Client: What is the target, and where does the antibody sit on it?

Consultant: It is a bacterial protein containing a dinitrogenase iron-molybdenum cofactor biosynthesis domain. The site spans a strand, a helix and the loops that follow each, and it is rich in charged residues.

Client: Here is the target sequence: MKVCIPVQENKGLESIAYNHFGSAPFFLIYDLESEQIKVIENEDLHHAHGMCQPLKALGGEMVDAILVGGIGAGALMKLSNQGIKAYRVANETVLKNIERLKRNELAEFSMNNSCDHHDCGH
And here is the starting antibody Fv: VH: EVQLVESGGGLVQPGGSLRLSCAASEITFRFSTLRWVRQAPGKGLEWVSDILTGKLKDYADSVKGRFSISRDNSKNTMYLQMSDLRAEDTAVYYCARYWRQSGTLSAVWGQGTTVTVSS VL: DIQMTQSPASLSASVGDRVTISCQASQDIDYFLNWYQHKPGRAPKLLIFDASNLQTGVPSRFSGSGSGTHFTLTISSLQPEDIATYYCLQFYSGPVTFGGGTKVEIK

This is the structural model for those sequences.
């Protein structure tokens, strides 16, 4: 499972998770299985207009999830259409947020509250 | 409908031991956080312990070193081993199971089992 | 340890009234807060998770708001079946802690 964590400064796992996806200068791609980190500089920063194309900012990297402090409804819909989940981070380091993700403590962003339990996935 | 059933409560002398069990019949505990919460007579709710995995456990300060939480996923059962019991451990003990799925939280509670510590 | 302070400790209101219960954390706990309803002789019931998410099967008259250190549970139109004690719980860091509870009664 690969996750993307937007950060303002690249300090590896000690980076602070960023509150805004489209305006983050860096993205950390962390592979939960291999524990490897890849860093991507956000080249779309100067054209971040209305929560830019989130997949374009990743430069073609395949990820399963985004860990971020906030995300707009338009960006969330685009990620969801590609099967990418978005989780709400604590205002903590990347490492601590990865630990929370592994413990299943992070809320998942959704367009509404969860679908009612009768109609979800139908 | 999923239901949790606590058992193992009873009357015990100070310094004694009890083991509480929490069992489910229709769910797997795998990937779930399991929790013990207690309520002493006339008091509010108090968190006792959580377990996610055999190594990821935590305890309230009031019970550290005396209580031990464990789980057996093959039996869908959680345990609370209580040792060196004191009068202030007298309470109704509830078990709970939490599981996040697709932006929702499944939360299921038992009806409680009573522990009374008195001489 | 993170201390959770609820207010008021008790309240009485009429059916149909808007009821507001607050919970104050001793430090920033982000969104890691749940609200529970507890009726005598019954198991606790999760109402709100992650500060603001309504649990499945809970009436829409219940809502939660807040983040950081100040959180609110609101019942928009109190019903007779809402007589209970309400608790907040933080799970930001261990040990997990409940608030002291707010007892809600009908006049």
């Amino acid at each position: 499972m690969k996750v993307c964590i937007p950060v303002q400064e690249n300090k590896g796992l000690e980076s602070i998770a960023y509150n805004h996806f489209g305006s983050a200068p860096f993205f950390l791609i962390y592979d939960l299985e291999s524990e490897q980190i890849k860093v991507i500089e956000n080249e779309d920063l100067h054209h971040a207009h209305g929560m830019c194309q989130p997949l374009k900012a990743l430069g073609g990297e395949m990820v399963d999830a985004i860990l971020v402090g906030g995300i707009g409804a338009g960006a969330l819909m685009k990620l969801s259409n590609q099967g990418i989940k978005a989780y709400r981070v604590a205002n903590e380091t990347v490492l601590k947020n990865i630990e929370r993700l592994k413990r299943n403590e992070l809320a998942e962003f959704s367009m509404n509250n969860s679908c009612d339990h009768h109609d979800c996935g139908h | 409908e999923v239901q949790l059933v606590e058992s193992g409560g009873g009357l015990v002398q100070p310094g004694g031991s009890l083991r509480l069990s929490c069992a489910a019949s229709e769910i797997t505990f795998r990937f779930s956080t399991l929790r013990w919460v207690r309520q002493a007579p006339g008091k509010g709710l108090e968190w006792v312990s959580d377990i996610l995995t055999g190594k990821l456990k935590d305890y309230a300060d009031s019970v550290k070193g005396r209580f031990s939480i464990s789980r057996d996923n093959s039996k869908n059962t959680m345990y609370l081993q209580m040792s060196d019991l004191r009068a202030e451990d007298t309470a109704v003990y509830y078990c709970a199971r939490y599981w996040r799925q697709s932006g929702t939280l499944s939360a299921v509670w038992g009806q409680g089992t009573t522990v009374t510590v008195s001489s | 340890d993170i201390q959770m302070t609820q207010s008021p400790a008790s309240l009485s209101a009429s059916v149909g009234d808007r009821v507001t219960i607050s919970c104050q954390a001793s430090q920033d706990i982000d969104y890691f807060l749940n609200w529970y309803q507890h009726k005598p002789g019954r198991a606790p019931k999760l109402l709100i998770f992650d500060a603001s998410n309504l649990q499945t099967g809970v009436p829409s008259r219940f809502s939660g708001s807040g983040s950081g250190t100040h959180f609110t549970l609101t019942i928009s139109s109190l019903q007779p079946e809402d007589i209970a004690t309400y608790y907040c719980l933080q799970f930001y860091s261990g040990p997990v802690t409940f608030g002291g509870g707010t007892k809600v009664e009908i006049k």

Consultant: Numbering runs sequentially along each chain. On the target, R88 lies in the strand, V89 to E92 in the next loop, E99 to R103 in the helix, and N104 to E108 in the loop beyond. All structures and binding outcomes here are computed, not measured. Each mutant is built on the running best and compared with it.

Client: What happens with light-chain S52L and F91Y?

Consultant: The mutant ranks far lower. Light-chain S52, in CDR-L2, has no lasting target contact, while F91, in CDR-L3, only grazes the target's R100 and E105. The mutant cannot be placed reliably on the target, and those sparse contacts don't explain why.

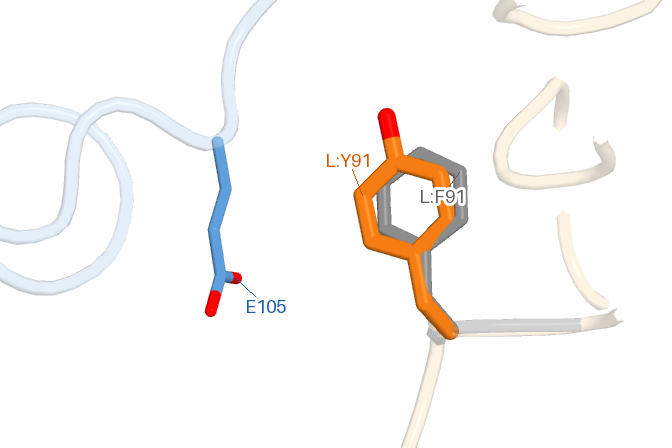
Light-chain F91Y is overlaid on the earlier pose near target E105, with the old side chain gray, the new one orange and the target blue. Only one of the repeated predictions is pictured each time, with dashes for its possible hydrogen bonds; the text counts only contacts that most of the models share.

Client: And heavy-chain S102N with light-chain Y31T?

Consultant: Predicted binding is sharply reduced, with no dependable pose. Light-chain Y31, in CDR-L1, lies against the target's R88 and A107 and hydrogen-bonds to their backbones. Threonine is probably too short to do the same, though heavy-chain S102, which brushes target E108 from CDR-H3, changes too.

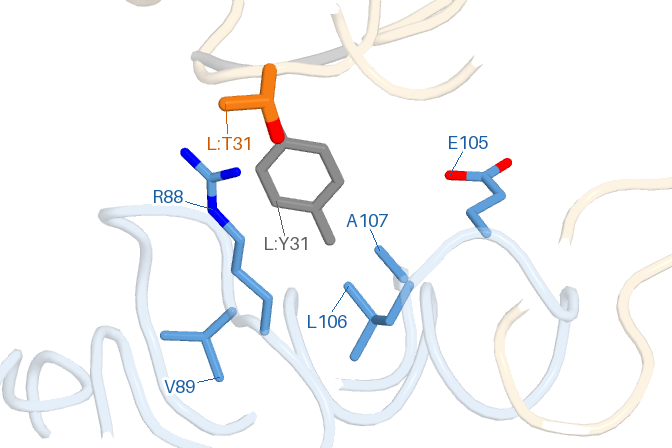
Light-chain Y31T is overlaid on the earlier pose beside target R88 and A107.

Client: How about heavy-chain L56E with light-chain Y31E?

Consultant: This scores far below the running best, and its placement is uncertain. Heavy-chain L56, in CDR-H2, only skims target R103. The likelier cost is light-chain Y31, whose broad ring gives way to a flexible, charged side chain.

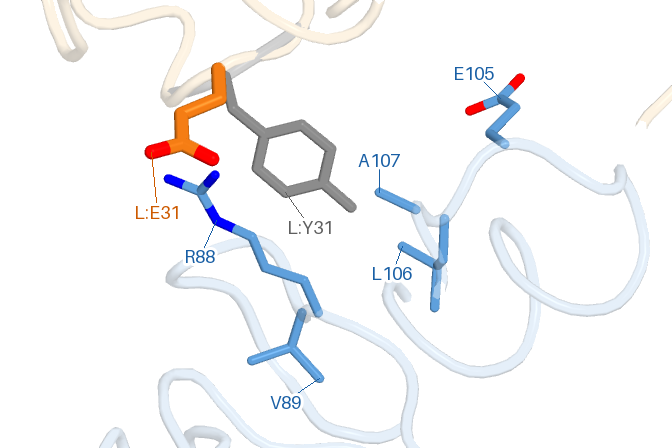
Light-chain Y31E is overlaid on the earlier pose near target R88, V89 and A107.

Client: What do light-chain D30K and Y92E do?

Consultant: Predicted affinity decreases steeply, and no trustworthy pose emerges. In CDR-L1, D30 rests on target A90 and hydrogen-bonds to the N91 backbone. In CDR-L3, Y92 contacts and hydrogen-bonds with target E92 and R100. Lysine reverses a charge, and glutamate could repel target E92, so either may be responsible.

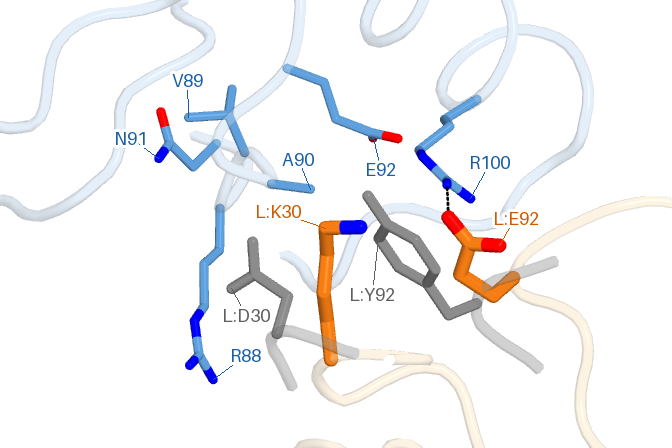
Light-chain D30K and Y92E are shown with target A90, N91, E92 and R100.

Client: What about light-chain Y31R and D50E?

Consultant: The pair ranks much lower, without a settled pose. Light-chain Y31 and D50, the latter in CDR-L2, both lean on target A107. Arginine brings positive charge near target R88, and the longer glutamate may crowd A107.

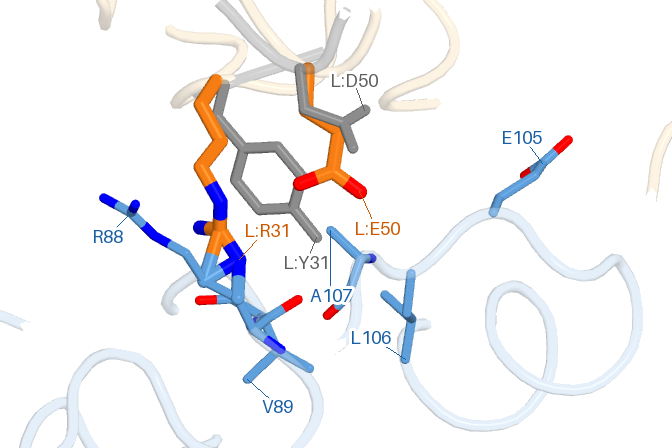
Light-chain Y31R and D50E appear with target R88, L106 and A107.

Client: Suppose heavy-chain T104E accompanies light-chain Y31E?

Consultant: Predicted binding is greatly reduced, and the pose is unreliable. Heavy-chain T104, in CDR-H3, makes no consistent target contact. Y31E has now fared badly with different partners, which suggests that the tyrosine's hold on target R88 and A107 matters.

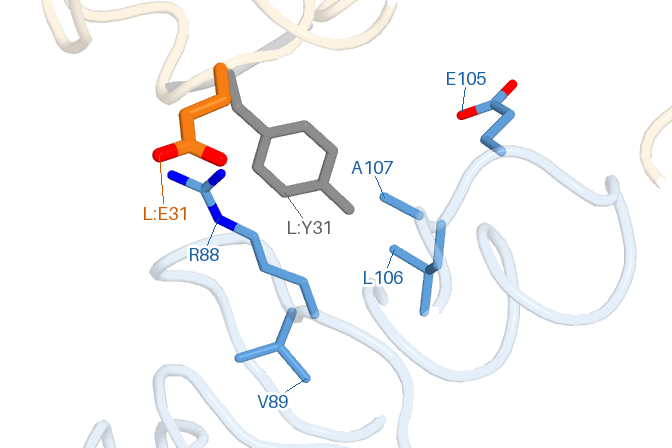
Light-chain Y31E is laid onto the earlier pose alongside target R88, L106 and A107.

Client: How does heavy-chain L52S with light-chain D30E fare?

Consultant: It ranks higher and becomes the running best, so both mutations carry forward. Light-chain E30 keeps the hydrogen bond to the target's N91 backbone and now lies against N91 as well as A90, plausibly through its extra reach. Heavy-chain S52, in CDR-H2, still touches target R103, as leucine did.

Elsewhere, heavy-chain T33 gains hydrogen bonds to target N104 and the R103 backbone, and heavy-chain R100 gains one to the L106 backbone, while light-chain Y92 lets go of target E92. The smaller serine may let the heavy chain settle closer, but neither mutation can be credited alone.

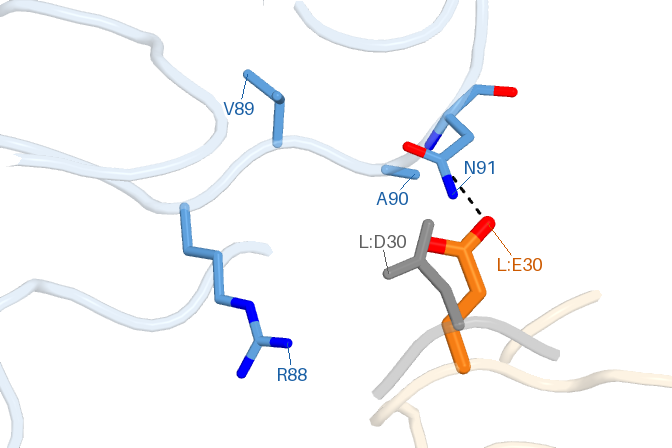
Light-chain D30E is shown beside target A90 and N91.

Client: What comes of heavy-chain G103P with light-chain Y92L?

Consultant: The mutant scores far below the new running best and has no convincing placement. Heavy-chain G103, in CDR-H3, hydrogen-bonds through its backbone to target E108, whereas proline lacks an amide hydrogen and restricts the loop. Leucine also removes the light-chain ring lying against target R100. Either could hurt.

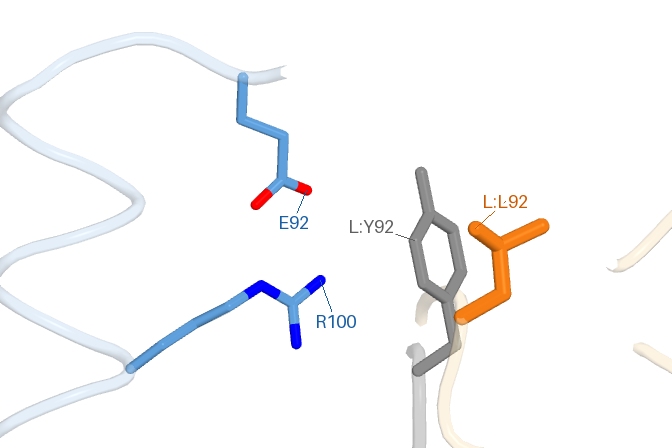
Light-chain Y92L is overlaid on the earlier pose near target E92 and R100.

Client: And light-chain E30L with D50Y?

Consultant: Predicted affinity decreases markedly, leaving the pose in doubt. Leucine's side chain cannot take over light-chain E30's hydrogen bond to the target's N91 backbone, and tyrosine may be too bulky where D50 meets target A107.

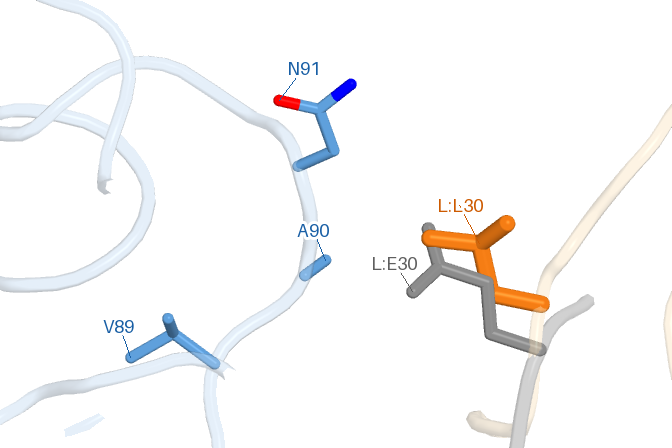
Light-chain E30L is drawn with target V89, A90 and N91.

Client: What if heavy-chain T33K is paired with light-chain D50Y?

Consultant: That ranks far lower, with no credible pose. Heavy-chain T33, in CDR-H1, hydrogen-bonds to target N104 and the R103 backbone, a spot that may not suit a long, positive lysine. D50Y is also a suspect, since it features in the previous loss.

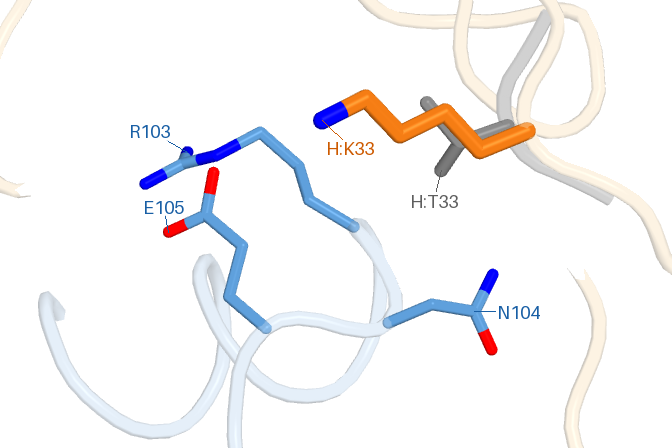
Heavy-chain T33K is overlaid on the earlier pose by target R103, N104 and E105.

Client: How do light-chain Y31F and F32I compare?

Consultant: Predicted binding is heavily reduced, and the antibody finds no clear placement. Phenylalanine keeps Y31's ring but lacks the hydroxyl for bonding to the target backbone. Next door in CDR-L1, F32 nestles among target A90, R100, E105 and L106, a space isoleucine may fill poorly. These effects cannot be separated.

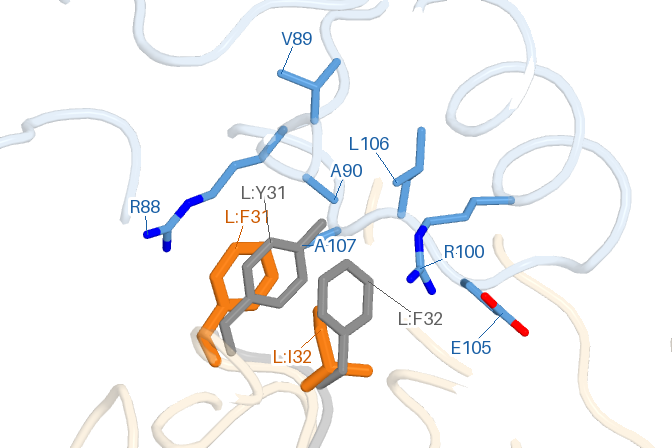
Light-chain Y31F and F32I are overlaid on the earlier pose among target R88, A90, R100, L106 and A107.

Client: What about heavy-chain Y98V with light-chain Y31R?

Consultant: This mutant scores well below the running best, by a large margin, and docks differently. Light-chain R31 touches target L55 and hydrogen-bonds to the target's G60 backbone, away from R88 and A107. In CDR-H3, valine loses heavy-chain Y98's faint contact with target N104. The shift fits the idea that light-chain Y31 anchors the original pose.

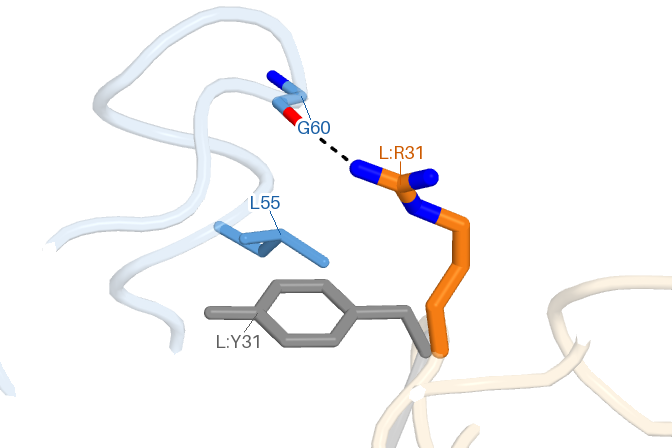
Light-chain Y31R is shown near target L55 and G60, with the old binder laid onto the new pose.

Client: And heavy-chain F31N with light-chain Y92V?

Consultant: Predicted affinity decreases substantially. Heavy-chain F31, in CDR-H1, hydrogen-bonds through its backbone to target N104, which asparagine only brushes. Light-chain V92 keeps the backbone hydrogen bond to target R100 but loses the ring's contact with it. This mutant alone cannot tell us which loss matters.

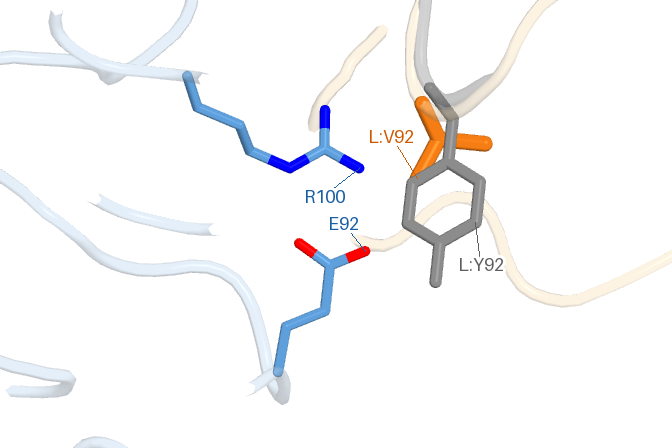
Light-chain Y92V appears with target E92 and R100.

Client: What is the result of heavy-chain S52D and R100W?

Consultant: The mutant ranks much lower and lacks a reliable pose. Heavy-chain R100, in CDR-H3, runs along target N104, E105 and L106, hydrogen-bonding to their backbones. A rigid tryptophan probably cannot reproduce that network. Aspartate at heavy-chain 52 might seem suited to neighboring target R103, but its own effect is unknown.

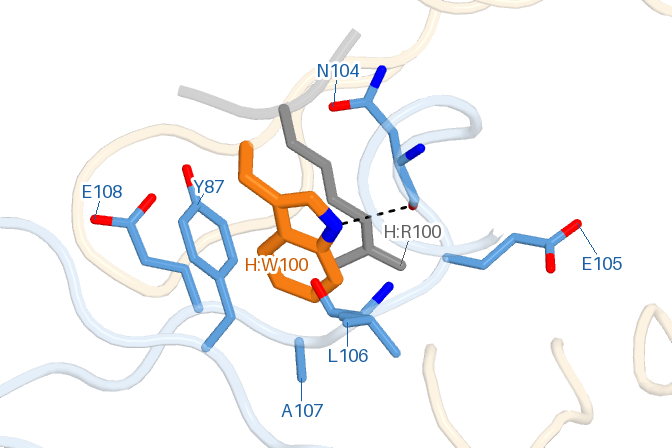
Heavy-chain R100W is shown with the target stretch from N104 to E108.

Client: How about heavy-chain F31N with light-chain V96K?

Consultant: Predicted binding is improved, and this becomes the running best, with both mutations carried forward. Light-chain V96, in CDR-L3, has no stable target contact, but lysine reaches target E105 and forms a salt bridge. Heavy-chain D58 also gains a salt bridge to target R103, and heavy-chain L56 now meets target E99.

Heavy-chain N31 again only grazes target N104, so the lysine is the likelier source of the gain. Since F31N is tolerated here, light-chain Y92V probably drove the earlier drop.

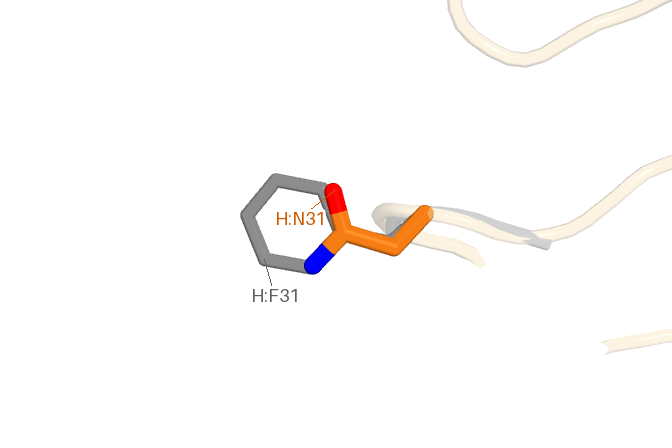
Heavy-chain F31N is shown with no target residue close enough to draw.

Client: What do heavy-chain T33D and D58N do?

Consultant: The mutant scores below the running best. Aspartate at 33 loses threonine's hydrogen bonds and only skims target R103 and N104. Neutral asparagine at 58, in CDR-H2, gives up the salt bridge to R103. Heavy-chain S52 and L56 lose their contacts with the target helix too, so moving the negative charge apparently loosens this whole edge.

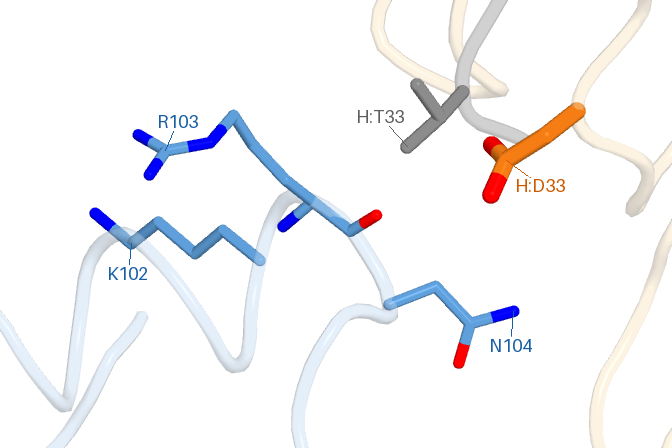
Heavy-chain T33D is drawn beside target K102, R103 and N104.

Client: And heavy-chain L56R with D58R?

Consultant: Predicted affinity decreases drastically, and the pose becomes uncertain. Heavy-chain L56 lies against target E99 and R103, while D58 pairs with R103. Arginines would remove that salt bridge and plausibly repel R103.

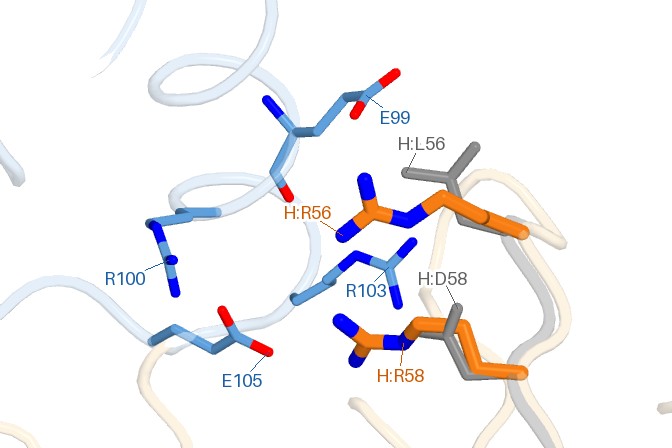
Heavy-chain L56R and D58R are overlaid on the earlier pose near target E99, R100 and R103.

Client: Which design is best overall?

Consultant: The one carrying heavy-chain F31N and L52S with light-chain D30E and V96K. It ranks far higher than the start, and its interface is predicted with confidence.
Its sequence is: VH: EVQLVESGGGLVQPGGSLRLSCAASEITFRNSTLRWVRQAPGKGLEWVSDISTGKLKDYADSVKGRFSISRDNSKNTMYLQMSDLRAEDTAVYYCARYWRQSGTLSAVWGQGTTVTVSS VL: DIQMTQSPASLSASVGDRVTISCQASQDIEYFLNWYQHKPGRAPKLLIFDASNLQTGVPSRFSGSGSGTHFTLTISSLQPEDIATYYCLQFYSGPKTFGGGTKVEIK

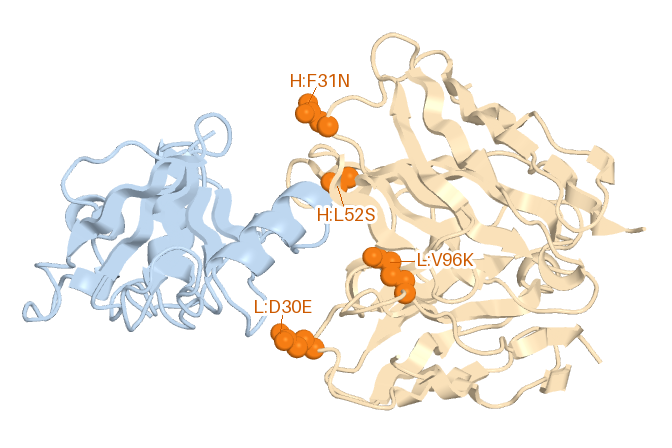
The whole final complex shows the target in pale blue, the binder in pale orange and the side chains changed from the start as orange spheres.

Client: So what does this target want from a binder?

Consultant: The predictions favor hydrogen bonds to its backbone, aromatic contacts and well-placed opposite charges, although paired mutations make each position's role an inference. On the light chain, keep tyrosine at 31 for target R88 and A107, phenylalanine at 32 for A90, R100 and L106, and tyrosine at 92 near R100. Glutamate at 30 suits the A90 and N91 loop, and lysine at 96 complements E105.

On the heavy chain, the favored residues are arginine at 100 along the target's N104 to L106 backbone, glycine at 103 by E108, and threonine at 33 by N104. Serine at 52, leucine at 56 and aspartate at 58 gather around target R103.

The predictions argue against replacing those light-chain aromatics, enlarging light-chain D50, putting proline or tryptophan at the heavy-chain CDR-H3 contacts, or bringing positive charge up to target R103.